# Mutating an antibody against a helicase associated domain-containing protein

The target is a helicase associated domain-containing protein from Glutamicibacter nicotianae.

Target sequence (residues carry no prefix): MAYRPRQRELDERWSERFEALREFVAESGQFPRYRTYTSETEHSLGIWLHNQHQRRTEGKLAAWRRDALDHEFAGWRGYS

Starting antibody Fv (H: for heavy, L: for light, each numbered sequentially): VH: EVQLQQSGAEIVRSGASVKLSCAASGFRIFLNRIHWVKQRPEQGLEWIGWIIPAMGYIAYAPKFQGKATMTADTSSNTAYLQLSRLTSEDTAVYFCNGQKMSLSKPFGVYWGQGTTLTVSS VL: DVLMTQTPLSLPVSLGDQASISCRSSQSLLSDEGNNYLEWYLQKPGQSPKLLIYKGSNRYSGVPDRFSGSGSGTDFTLKISRVEAEDLGVYYCFQDFTDTVTFGGGTKLEIK

In silico complex, binder last:
């Protein structure tokens, strides 16, 4: 029930990265890649997205974060 | 350009209910915490509650439990405040507030213009 | 609920004076990470509140440097080094440490 300041700060940081991903996809038309990236921004976002995928497959991604990614990014679960 | 546009002034009879709206543009309410604040004539600010739509997480001030109901419609990017069993104590201006916090960057704090509610007998 | 006590309730000043407003909370607002979850707002008549200071001491974007916030834990102070006419209005502190957030009672800054 309690939504503690530390968790609020973590969720705000996650939301910042989520919005950066949305902007990247809107501008480039594709998901960021962490292996074949063309900028440091793409590299950082690609690693972040890869980590969300890993956490989802391990059952460690919070349901609301998974649902947010599902809602905004068709195909993010299978992007390679 | 961020804007929170609140619904127009309401005059409502005692005992009725009312639903006030706060439509956002320039940012998405989905991941952000939206507050509602009450201010009676010539009085201070009272916090009603907050909602985070993406999480379905809601908190109310004890005074407003059972009086206020907050909801959000992410498809229209609009937050709502419903007030029930209105009395003269509910006559006030109601503000919505959207807060987006980031520890590493300037955050945005945005206020609606307020909605005046008058409860008549 | 966290009780937020502001003093004074009314603060008469002359333009150019320094002004100081106190806010005390019934419990610490300092997180384990070292952040004070305390904000200062100014509300002018007929307007929505405007954020001045966040996390106890940081000026919000566009706020003049004559405004400064200080303090930690339970005791916080807002200072205005040289009051201008546009600074008149009611000042509120606001805690956002607990789920049920709380405003102080307000301090009216007005001309003598």
């Amino acid at each position: 029930m309690a939504y503690r300041p530390r968790q609020r700060e973590l969720d705000e940081r996650w939301s910042e990265r989520f919005e950066a991903l949305r902007e990247f996809v809107a501008e480039s038309g594709q998901f960021p890649r962490y292996r074949t990236y063309t900028s440091e921004t793409e590299h950082s976002l690609g690693i972040w997205l890869h980590n969300q995928h890993q956490r989802r497959t391990e059952g460690k991604l919070a349901a609301w974060r998974r649902d947010a990614l599902d809602h905004e990014f068709a195909g993010w679960r299978g992007y390679s | 350009e961020v804007q929170l546009q609140q619904s127009g002034a309401e005059i409502v009879r005692s005992g009725a209910s009312v639903k006030l709206s706060c439509a956002a543009s320039g940012f998405r309410i989905f991941l952000n915490r939206i507050h509602w604040v009450k201010q009676r004539p010539e009085q201070g600010l009272e916090w009603i509650g907050w909602i985070i739509p993406a999480m379905g997480y809601i908190a109310y001030a004890p005074k407003f439990q059972g009086k206020a109901t907050m909801t959000a419609d992410t498809s229209s990017n609009t937050a709502y405040l419903q007030l029930s069993r209105l009395t003269s104590e509910d006559t006030a201006v109601y503000f919505c507030n959207g807060q987006k916090m980031s520890l590493s960057k300037p955050f945005g704090v945005y206020w609606g213009q307020g909605t005046t509610l008058t409860v008549s007998s | 609920d966290v009780l937020m006590t502001q003093t004074p309730l009314s603060l008469p000043v002359s333009l150019g004076d320094q002004a100081s407003i106190s806010c005390r909370s019934s419990q610490s607002l300092l997180s384990d990470e070292g952040n004070n979850y305390l904000e200062w707002y100014l509300q002018k008549p007929g307007q929505s509140p405007k954020l001045l200071i966040y996390k106890g001491s940081n000026r919000y974007s566009g706020v003049p440097d004559r405004f400064s916030g200080s303090g930690s834990g339970t005791d916080f102070t807002l200072k205005i080094s040289r009051v201008e006419a546009e600074d008149l209005g009611v000042y509120y502190c606001f805690q956002d440490f607990t789920d049920t957030v709380t405003f102080g009672g307000g301090t009216k800054l007005e001309i003598k």

Every structure here, and every gain, loss or neutral effect, is a computational estimate rather than a measurement.

## 1. What does H:L31T/H:S102D do to the starting design?

Prediction: The pair is expected to be severely damaging, so the starting design remains the parent, the best so far.

In the parent, H:L31 in CDR-H1 rests against the target's S15, F18 and W64, and H:S102 in CDR-H3 hydrogen bonds to E16. The mutant has no reliable pose to inspect. Threonine may be too small and polar for the aromatic patch, and aspartate may be repelled by E16.

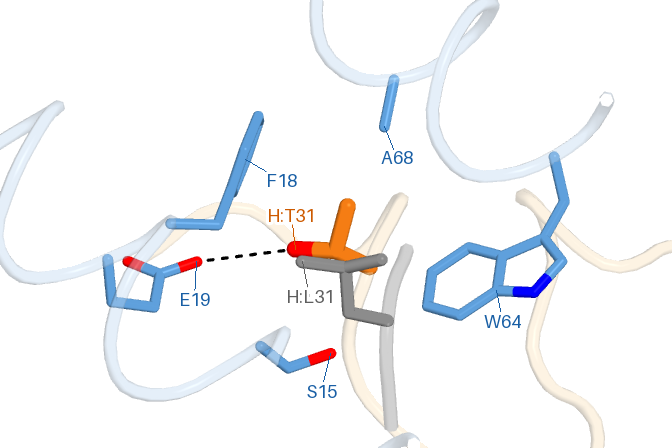
H:L31T near S15, F18 and W64, with the old side chain in gray, the new one in orange and target residues in blue. Each close-up shows one of several predicted models, with close polar atoms joined by dashes; the discussion ignores those that don't recur across predictions.

## 2. How does H:M55F/L:E33D fare?

Prediction: Modelled affinity falls steeply.

H:M55 in CDR-H2 lies against Y3 and W64, while L:E33 in CDR-L1 forms a salt bridge with R6. The mutant's position on the target is uncertain, so any explanation is tentative. A rigid ring may not fit where flexible methionine does, and aspartate keeps the charge but has less reach.

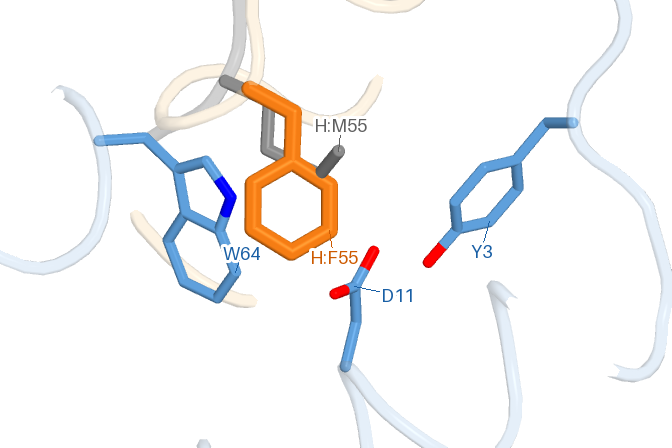
H:M55F with Y3, D11 and W64.

## 3. What happens with H:R33F/L:T98D?

Prediction: The pair is predicted to be advantageous, and this design becomes the parent.

H:R33 in CDR-H1 holds its positive charge close to the target's R8. Phenylalanine keeps the contact with R8 and adds one with Y3, plausibly replacing repulsion with aromatic packing. In CDR-L3, L:T98 has no stable contact, and its replacement only grazes Y3 and R4.

Elsewhere, H:F30 reaches H71, H:L103 meets E12 and L:S31 meets P5, while L:E33 loses its salt bridge with R6. The heavy-chain mutation offers the clearer explanation, but neither is tested alone.

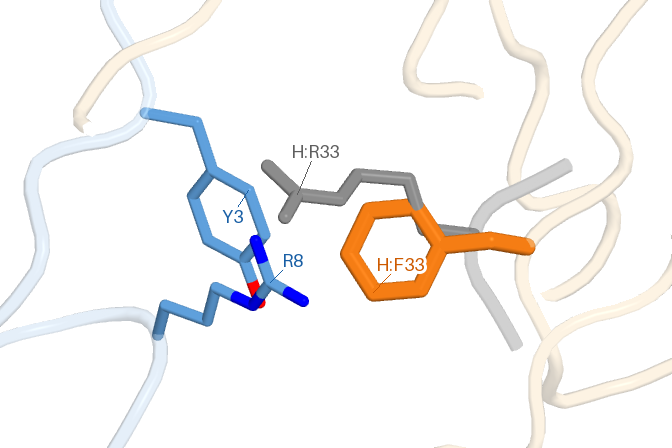
H:R33F with Y3 and R8.

## 4. Where does H:R28Y/H:W50L lead?

Prediction: Computed affinity is lower than the parent's.

H:R28 in CDR-H1 forms a salt bridge with E72 and lies against R22, despite their like charges. Tyrosine touches both and hydrogen bonds to E72, but gives up the ion pair. In CDR-H2, leucine loses the contact that H:W50 makes with Y3. Either loss could outweigh the new hydrogen bonds between CDR-H3 and E16.

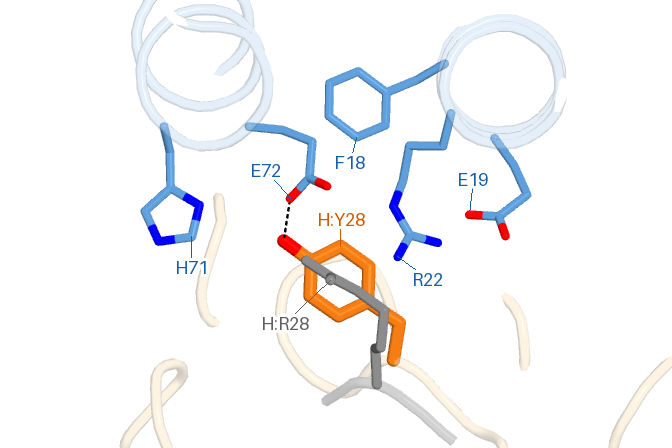
H:R28Y with R22, H71 and E72.

## 5. What about H:R28N/H:F30L?

Prediction: These CDR-H1 mutations are predicted to be harmful.

Asparagine barely reaches E72, arginine's salt-bridge partner. H:F30 packs against A68 and H71, whereas leucine only brushes H71. H:L31 also loses S15, and L:S31 loses P5. Both replacements seem too small to span the gap to this helical surface.

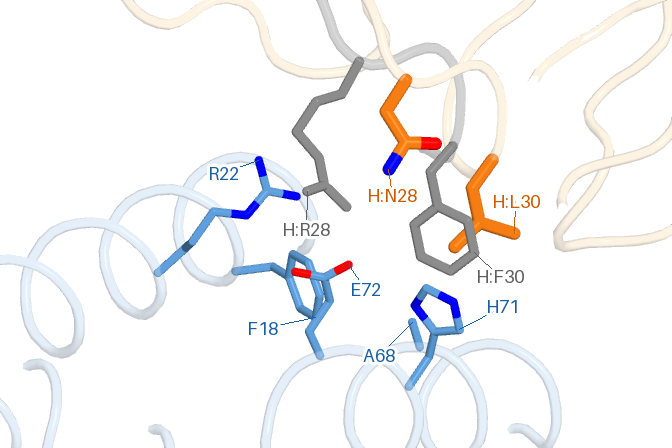
H:R28N/H:F30L with R22, A68, H71 and E72.

## 6. What is the effect of H:M55G/L:D99V?

Prediction: Expected affinity drops sharply.

Glycine removes the side chain that touches Y3 and W64, and valine replaces a CDR-L3 aspartate that sits against A2. No dependable pose emerges. Position H:55 has now fared badly with both a ring and no side chain, which hints that methionine's shape matters, although the accompanying mutations could be responsible.

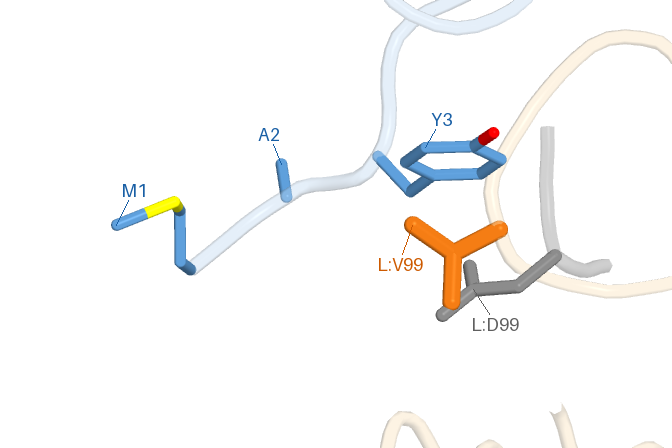
L:D99V with M1, A2 and Y3.

## 7. How does H:R28L/H:K105R compare with the parent?

Prediction: The combination is predicted to be damaging.

Leucine cannot form a salt bridge and hardly touches E72. Neither lysine nor arginine at H:105 in CDR-H3 engages the target consistently. H:S102 gains a hydrogen bond to E16 and H:L103 a contact with E9, but the lost ion pair may count for more.

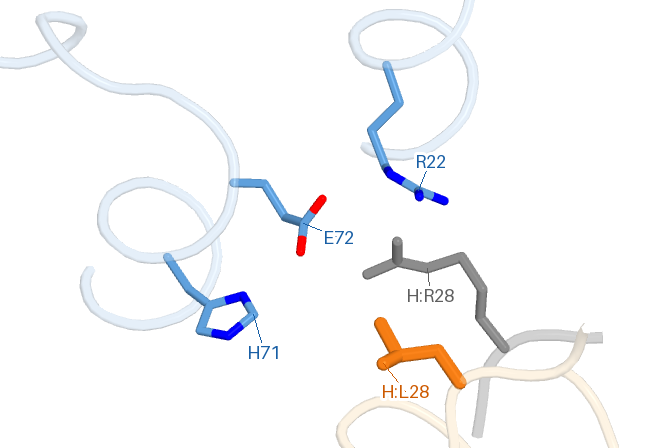
H:R28L with R22, H71 and E72.

## 8. What comes of H:F30Y/L:Y37T?

Prediction: Computed affinity is far lower.

Tyrosine at H:30 keeps A68 but loses H71. L:Y37 in CDR-L1 lies against P5, R8 and E9 and hydrogen bonds to E9, and threonine maintains none of this. Nearby, L:N35 loses its bond to E9, and L:S31 and L:F97 lose P5.

New polar contacts with E16 and R13 do not compensate. The pattern suggests that L:Y37 supports a wider patch of the interface.

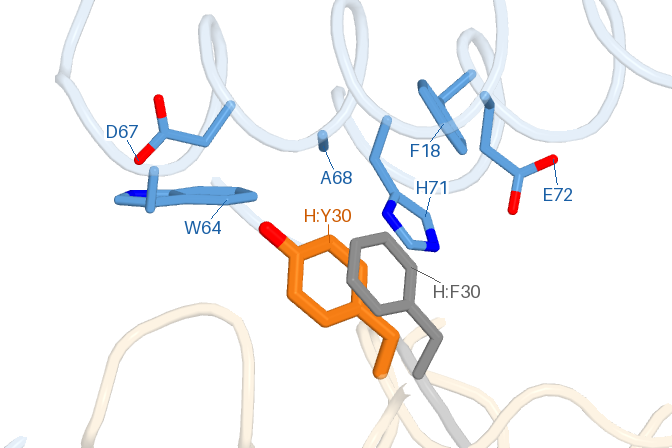
H:F30Y with A68, H71 and E72.

## 9. What does H:L103D/L:S31M change?

Prediction: The pair is expected to be very harmful.

H:L103 in CDR-H3 packs against E12. Aspartate gives up that contact and puts a negative charge near E16, a likely source of repulsion. In CDR-L1, methionine touches P5 as serine does, but L:E33 and L:N35 lose their contacts with E9, and L:Y37 loses R8. The larger side chain may unsettle its loop.

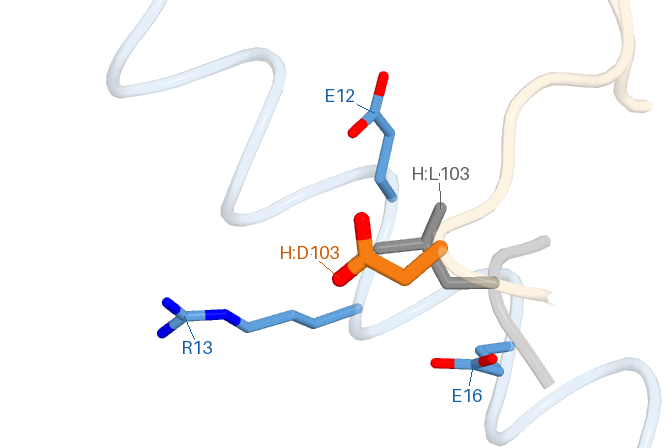
H:L103D with E12, R13 and E16.

## 10. How does the antibody respond to H:I52R/L:F97N?

Prediction: Modelled affinity falls a long way.

H:I52 in CDR-H2 rests on Y3, and L:F97 in CDR-L3 rests on P5. The mutant cannot be placed with confidence, so its contacts are unknown. Both mutations put polar groups where hydrophobic side chains meet rings on the target, which probably suits those surfaces poorly.

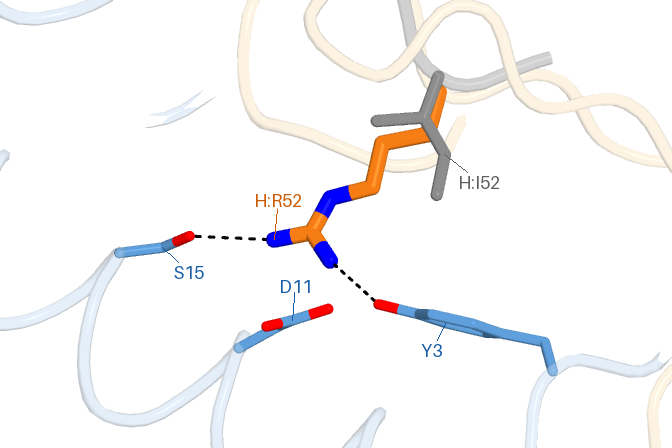
H:I52R with Y3, D11 and S15.

## 11. What happens with H:R28Y/H:S102R?

Prediction: Expected affinity is lower.

Tyrosine again packs against R22 and E72, this time hydrogen bonding to both H71 and E72, but neutral bonds may not replace the salt bridge. H:S102 only skims the target in this parent. Arginine might seem suited to the acidic E12 and E16, yet it too barely touches them. H:L103 gains E9, while H:L31 loses S15.

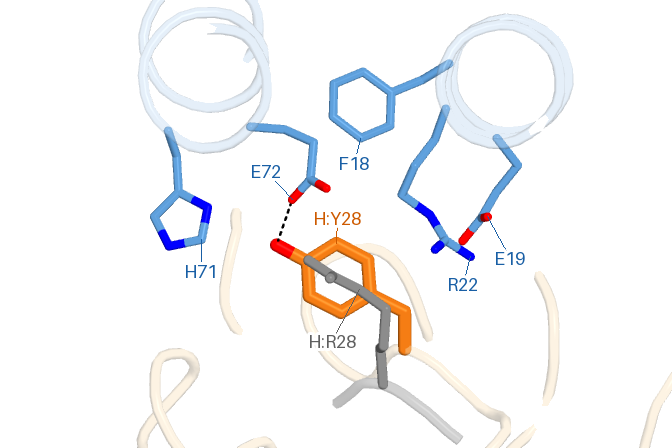
H:R28Y with E19, R22, H71 and E72.

## 12. How does H:S102T/L:Y37P turn out?

Prediction: Together they are predicted to be damaging.

Threonine packs against E16 and hydrogen bonds to it, and H:L103 adds a backbone hydrogen bond to the same residue. Proline, however, loses L:Y37's hold on P5, R8 and E9. As in design 8, L:N35 lets go of E9 and L:S31 of P5. The light-chain losses may be masking a useful heavy-chain mutation.

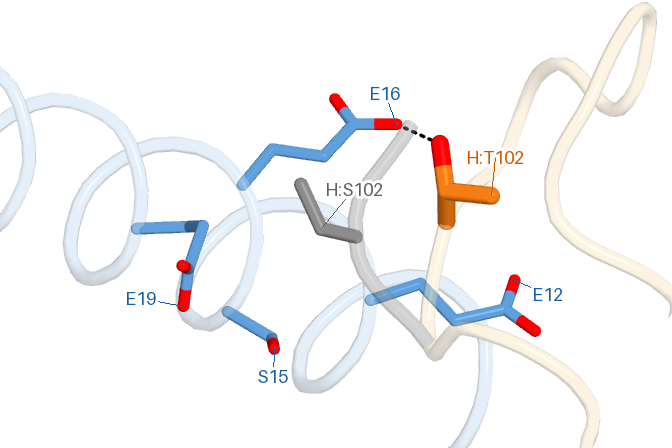
H:S102T with E12, S15 and E16.

## 13. What does H:L103S/L:F97Y do?

Prediction: Computed affinity rises, and both mutations pass into a new parent.

Serine trades leucine's packing against E12 for a backbone hydrogen bond with E16. H:S102 now bonds to E16 too, and H:M101 makes a backbone hydrogen bond with S15. Tyrosine at L:97 preserves the ring contact with P5.

A small, neutral residue at H:103 may help CDR-H3 settle against the helix without the repulsion suspected for aspartate, though the tyrosine could share the credit.

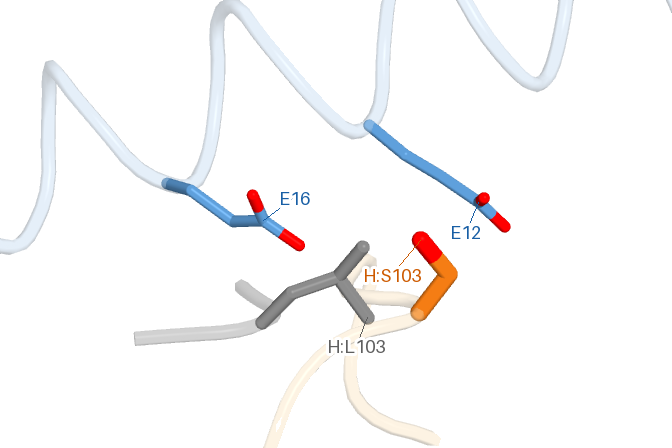
H:L103S with E12 and E16, the old binder laid onto the new pose.

## 14. What follows from H:Y57F/L:D96Q?

Prediction: The pair is predicted to be tolerated, with affinity about level, and the parent is kept.

In CDR-H2, phenylalanine touches Y3 just as H:Y57 does, so the hydroxyl looks dispensable. L:D96 in CDR-L3 makes a salt bridge and a backbone hydrogen bond with R8, whereas glutamine scarcely touches it. The contacts do not explain why that loss appears to cost so little.

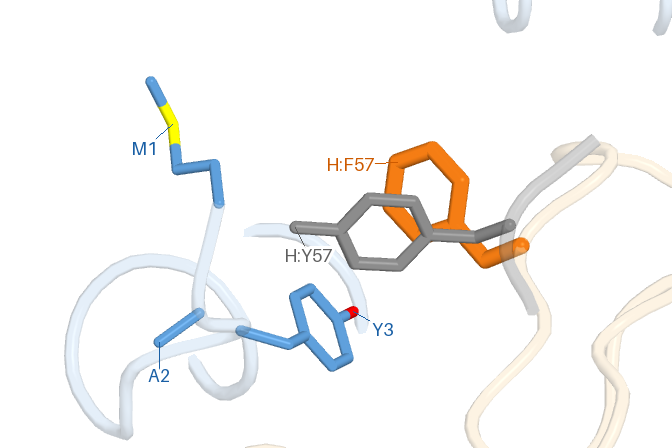
H:Y57F with M1, A2 and Y3.

## 15. How does H:Y57K/L:L30V fare?

Prediction: These mutations are predicted to be helpful, and the design takes over as parent.

Lysine keeps tyrosine's contact with Y3, perhaps through its long aliphatic stem, so a ring seems unnecessary at H:57. Neither leucine nor valine at L:30 in CDR-L1 has a lasting contact with the target. With the contacts essentially unchanged, the source of the gain is unclear.

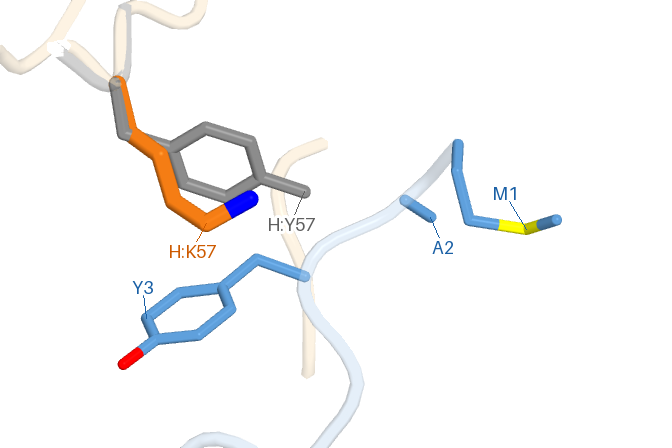
H:Y57K with M1, A2 and Y3.

## 16. What about H:F33A/L:S31T?

Prediction: Modelled affinity is much lower.

Alanine loses H:F33's packing against Y3 and R8. Along the same loop, H:F30 loses H71, and H:L31 loses W14 and W64 while picking up E19, suggesting that CDR-H1 shifts. Threonine at L:31 still touches P5 but lacks the hydrogen bond to E9 that serine makes in this parent. Both changes could contribute.

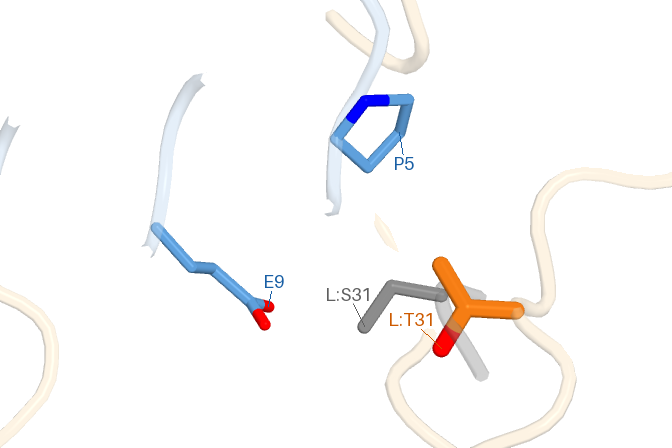
L:S31T with P5 and E9.

## 17. Where does L:Y37G/L:Y97E lead?

Prediction: The pair is expected to be highly damaging.

Both tyrosines rest on P5, and L:Y37 also engages R8 and E9. Neither replacement keeps a stable contact. L:S31 loses P5 as well, and in the heavy chain H:M101 and H:S104 lose their hydrogen bonds with S15 and E16. The two rings probably help seat the whole antibody.

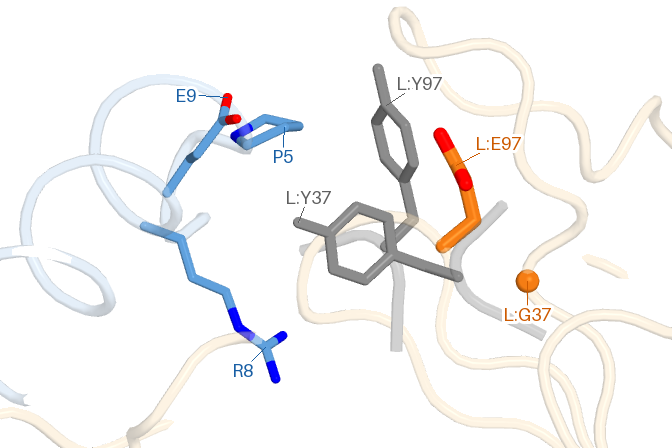
L:Y37G/L:Y97E with P5, R8 and E9.

## 18. What is the effect of H:F33M/H:S103L?

Prediction: Computed affinity falls relative to the parent.

Methionine keeps R8 but loses Y3. Leucine retains the backbone hydrogen bond with E16 and adds packing against E9, E12 and R13, so that bond does not require serine. New contacts also form with R8, D11 and E19, but H:F30 loses H71 and H:L31 loses W14 and S15. As with alanine, removing the H:F33 ring may loosen CDR-H1.

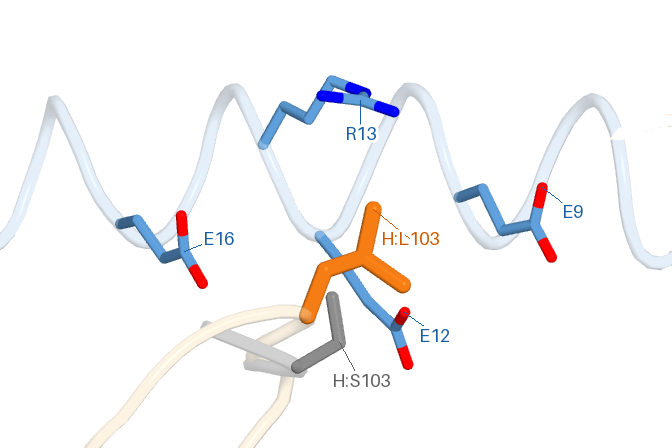
H:S103L with E9, E12, R13 and E16.

## The best design and what the target wants

Design 15 is the best overall, with a confidently modelled interface and far higher predicted affinity than the start. It carries H:R33F/H:Y57K/H:L103S/L:L30V/L:F97Y/L:T98D.

Final sequence: VH: EVQLQQSGAEIVRSGASVKLSCAASGFRIFLNFIHWVKQRPEQGLEWIGWIIPAMGKIAYAPKFQGKATMTADTSSNTAYLQLSRLTSEDTAVYFCNGQKMSSSKPFGVYWGQGTTLTVSS VL: DVLMTQTPLSLPVSLGDQASISCRSSQSLVSDEGNNYLEWYLQKPGQSPKLLIYKGSNRYSGVPDRFSGSGSGTDFTLKISRVEAEDLGVYYCFQDYDDTVTFGGGTKLEIK

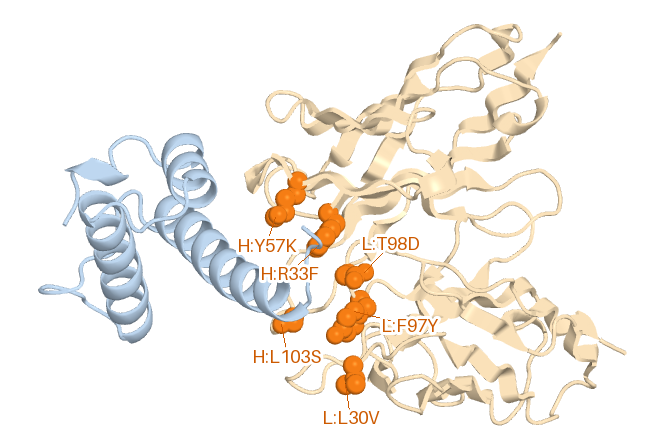
The final complex, with the target in pale blue, the antibody in pale orange and the mutated side chains as orange spheres.

The mutations all come in pairs, so preferences at single positions are inferences.

Around Y3 in the target's N-terminal loop, the predictions favor hydrophobic packing from H:W50, H:I52 and H:M55, with a ring at H:33 that also reaches R8. H:57 is more permissive, accepting lysine or an aromatic residue. L:D98 forms a salt bridge with R4 in the final model.

At P5, R8 and E9, they favor tyrosine at L:37 and an aromatic residue at L:97, with L:S31 and L:N35 supplying hydrogen bonds to E9. The salt bridge from L:D96 to R8 appears less critical.

Near S15 and E16, they favor small, neutral hydrogen-bonding residues, as in the serines at H:102, H:103 and H:104. On the neighboring helical surface, they favor H:L31 against F18 and W64, H:F30 against A68 and H71, and H:R28 paired with E72.

The changes to avoid, according to these predictions, are acidic side chains near E16, loss of the charge at H:28, shrinking the hydrophobic residues of CDR-H1, and removing the rings at H:33, L:37 or L:97.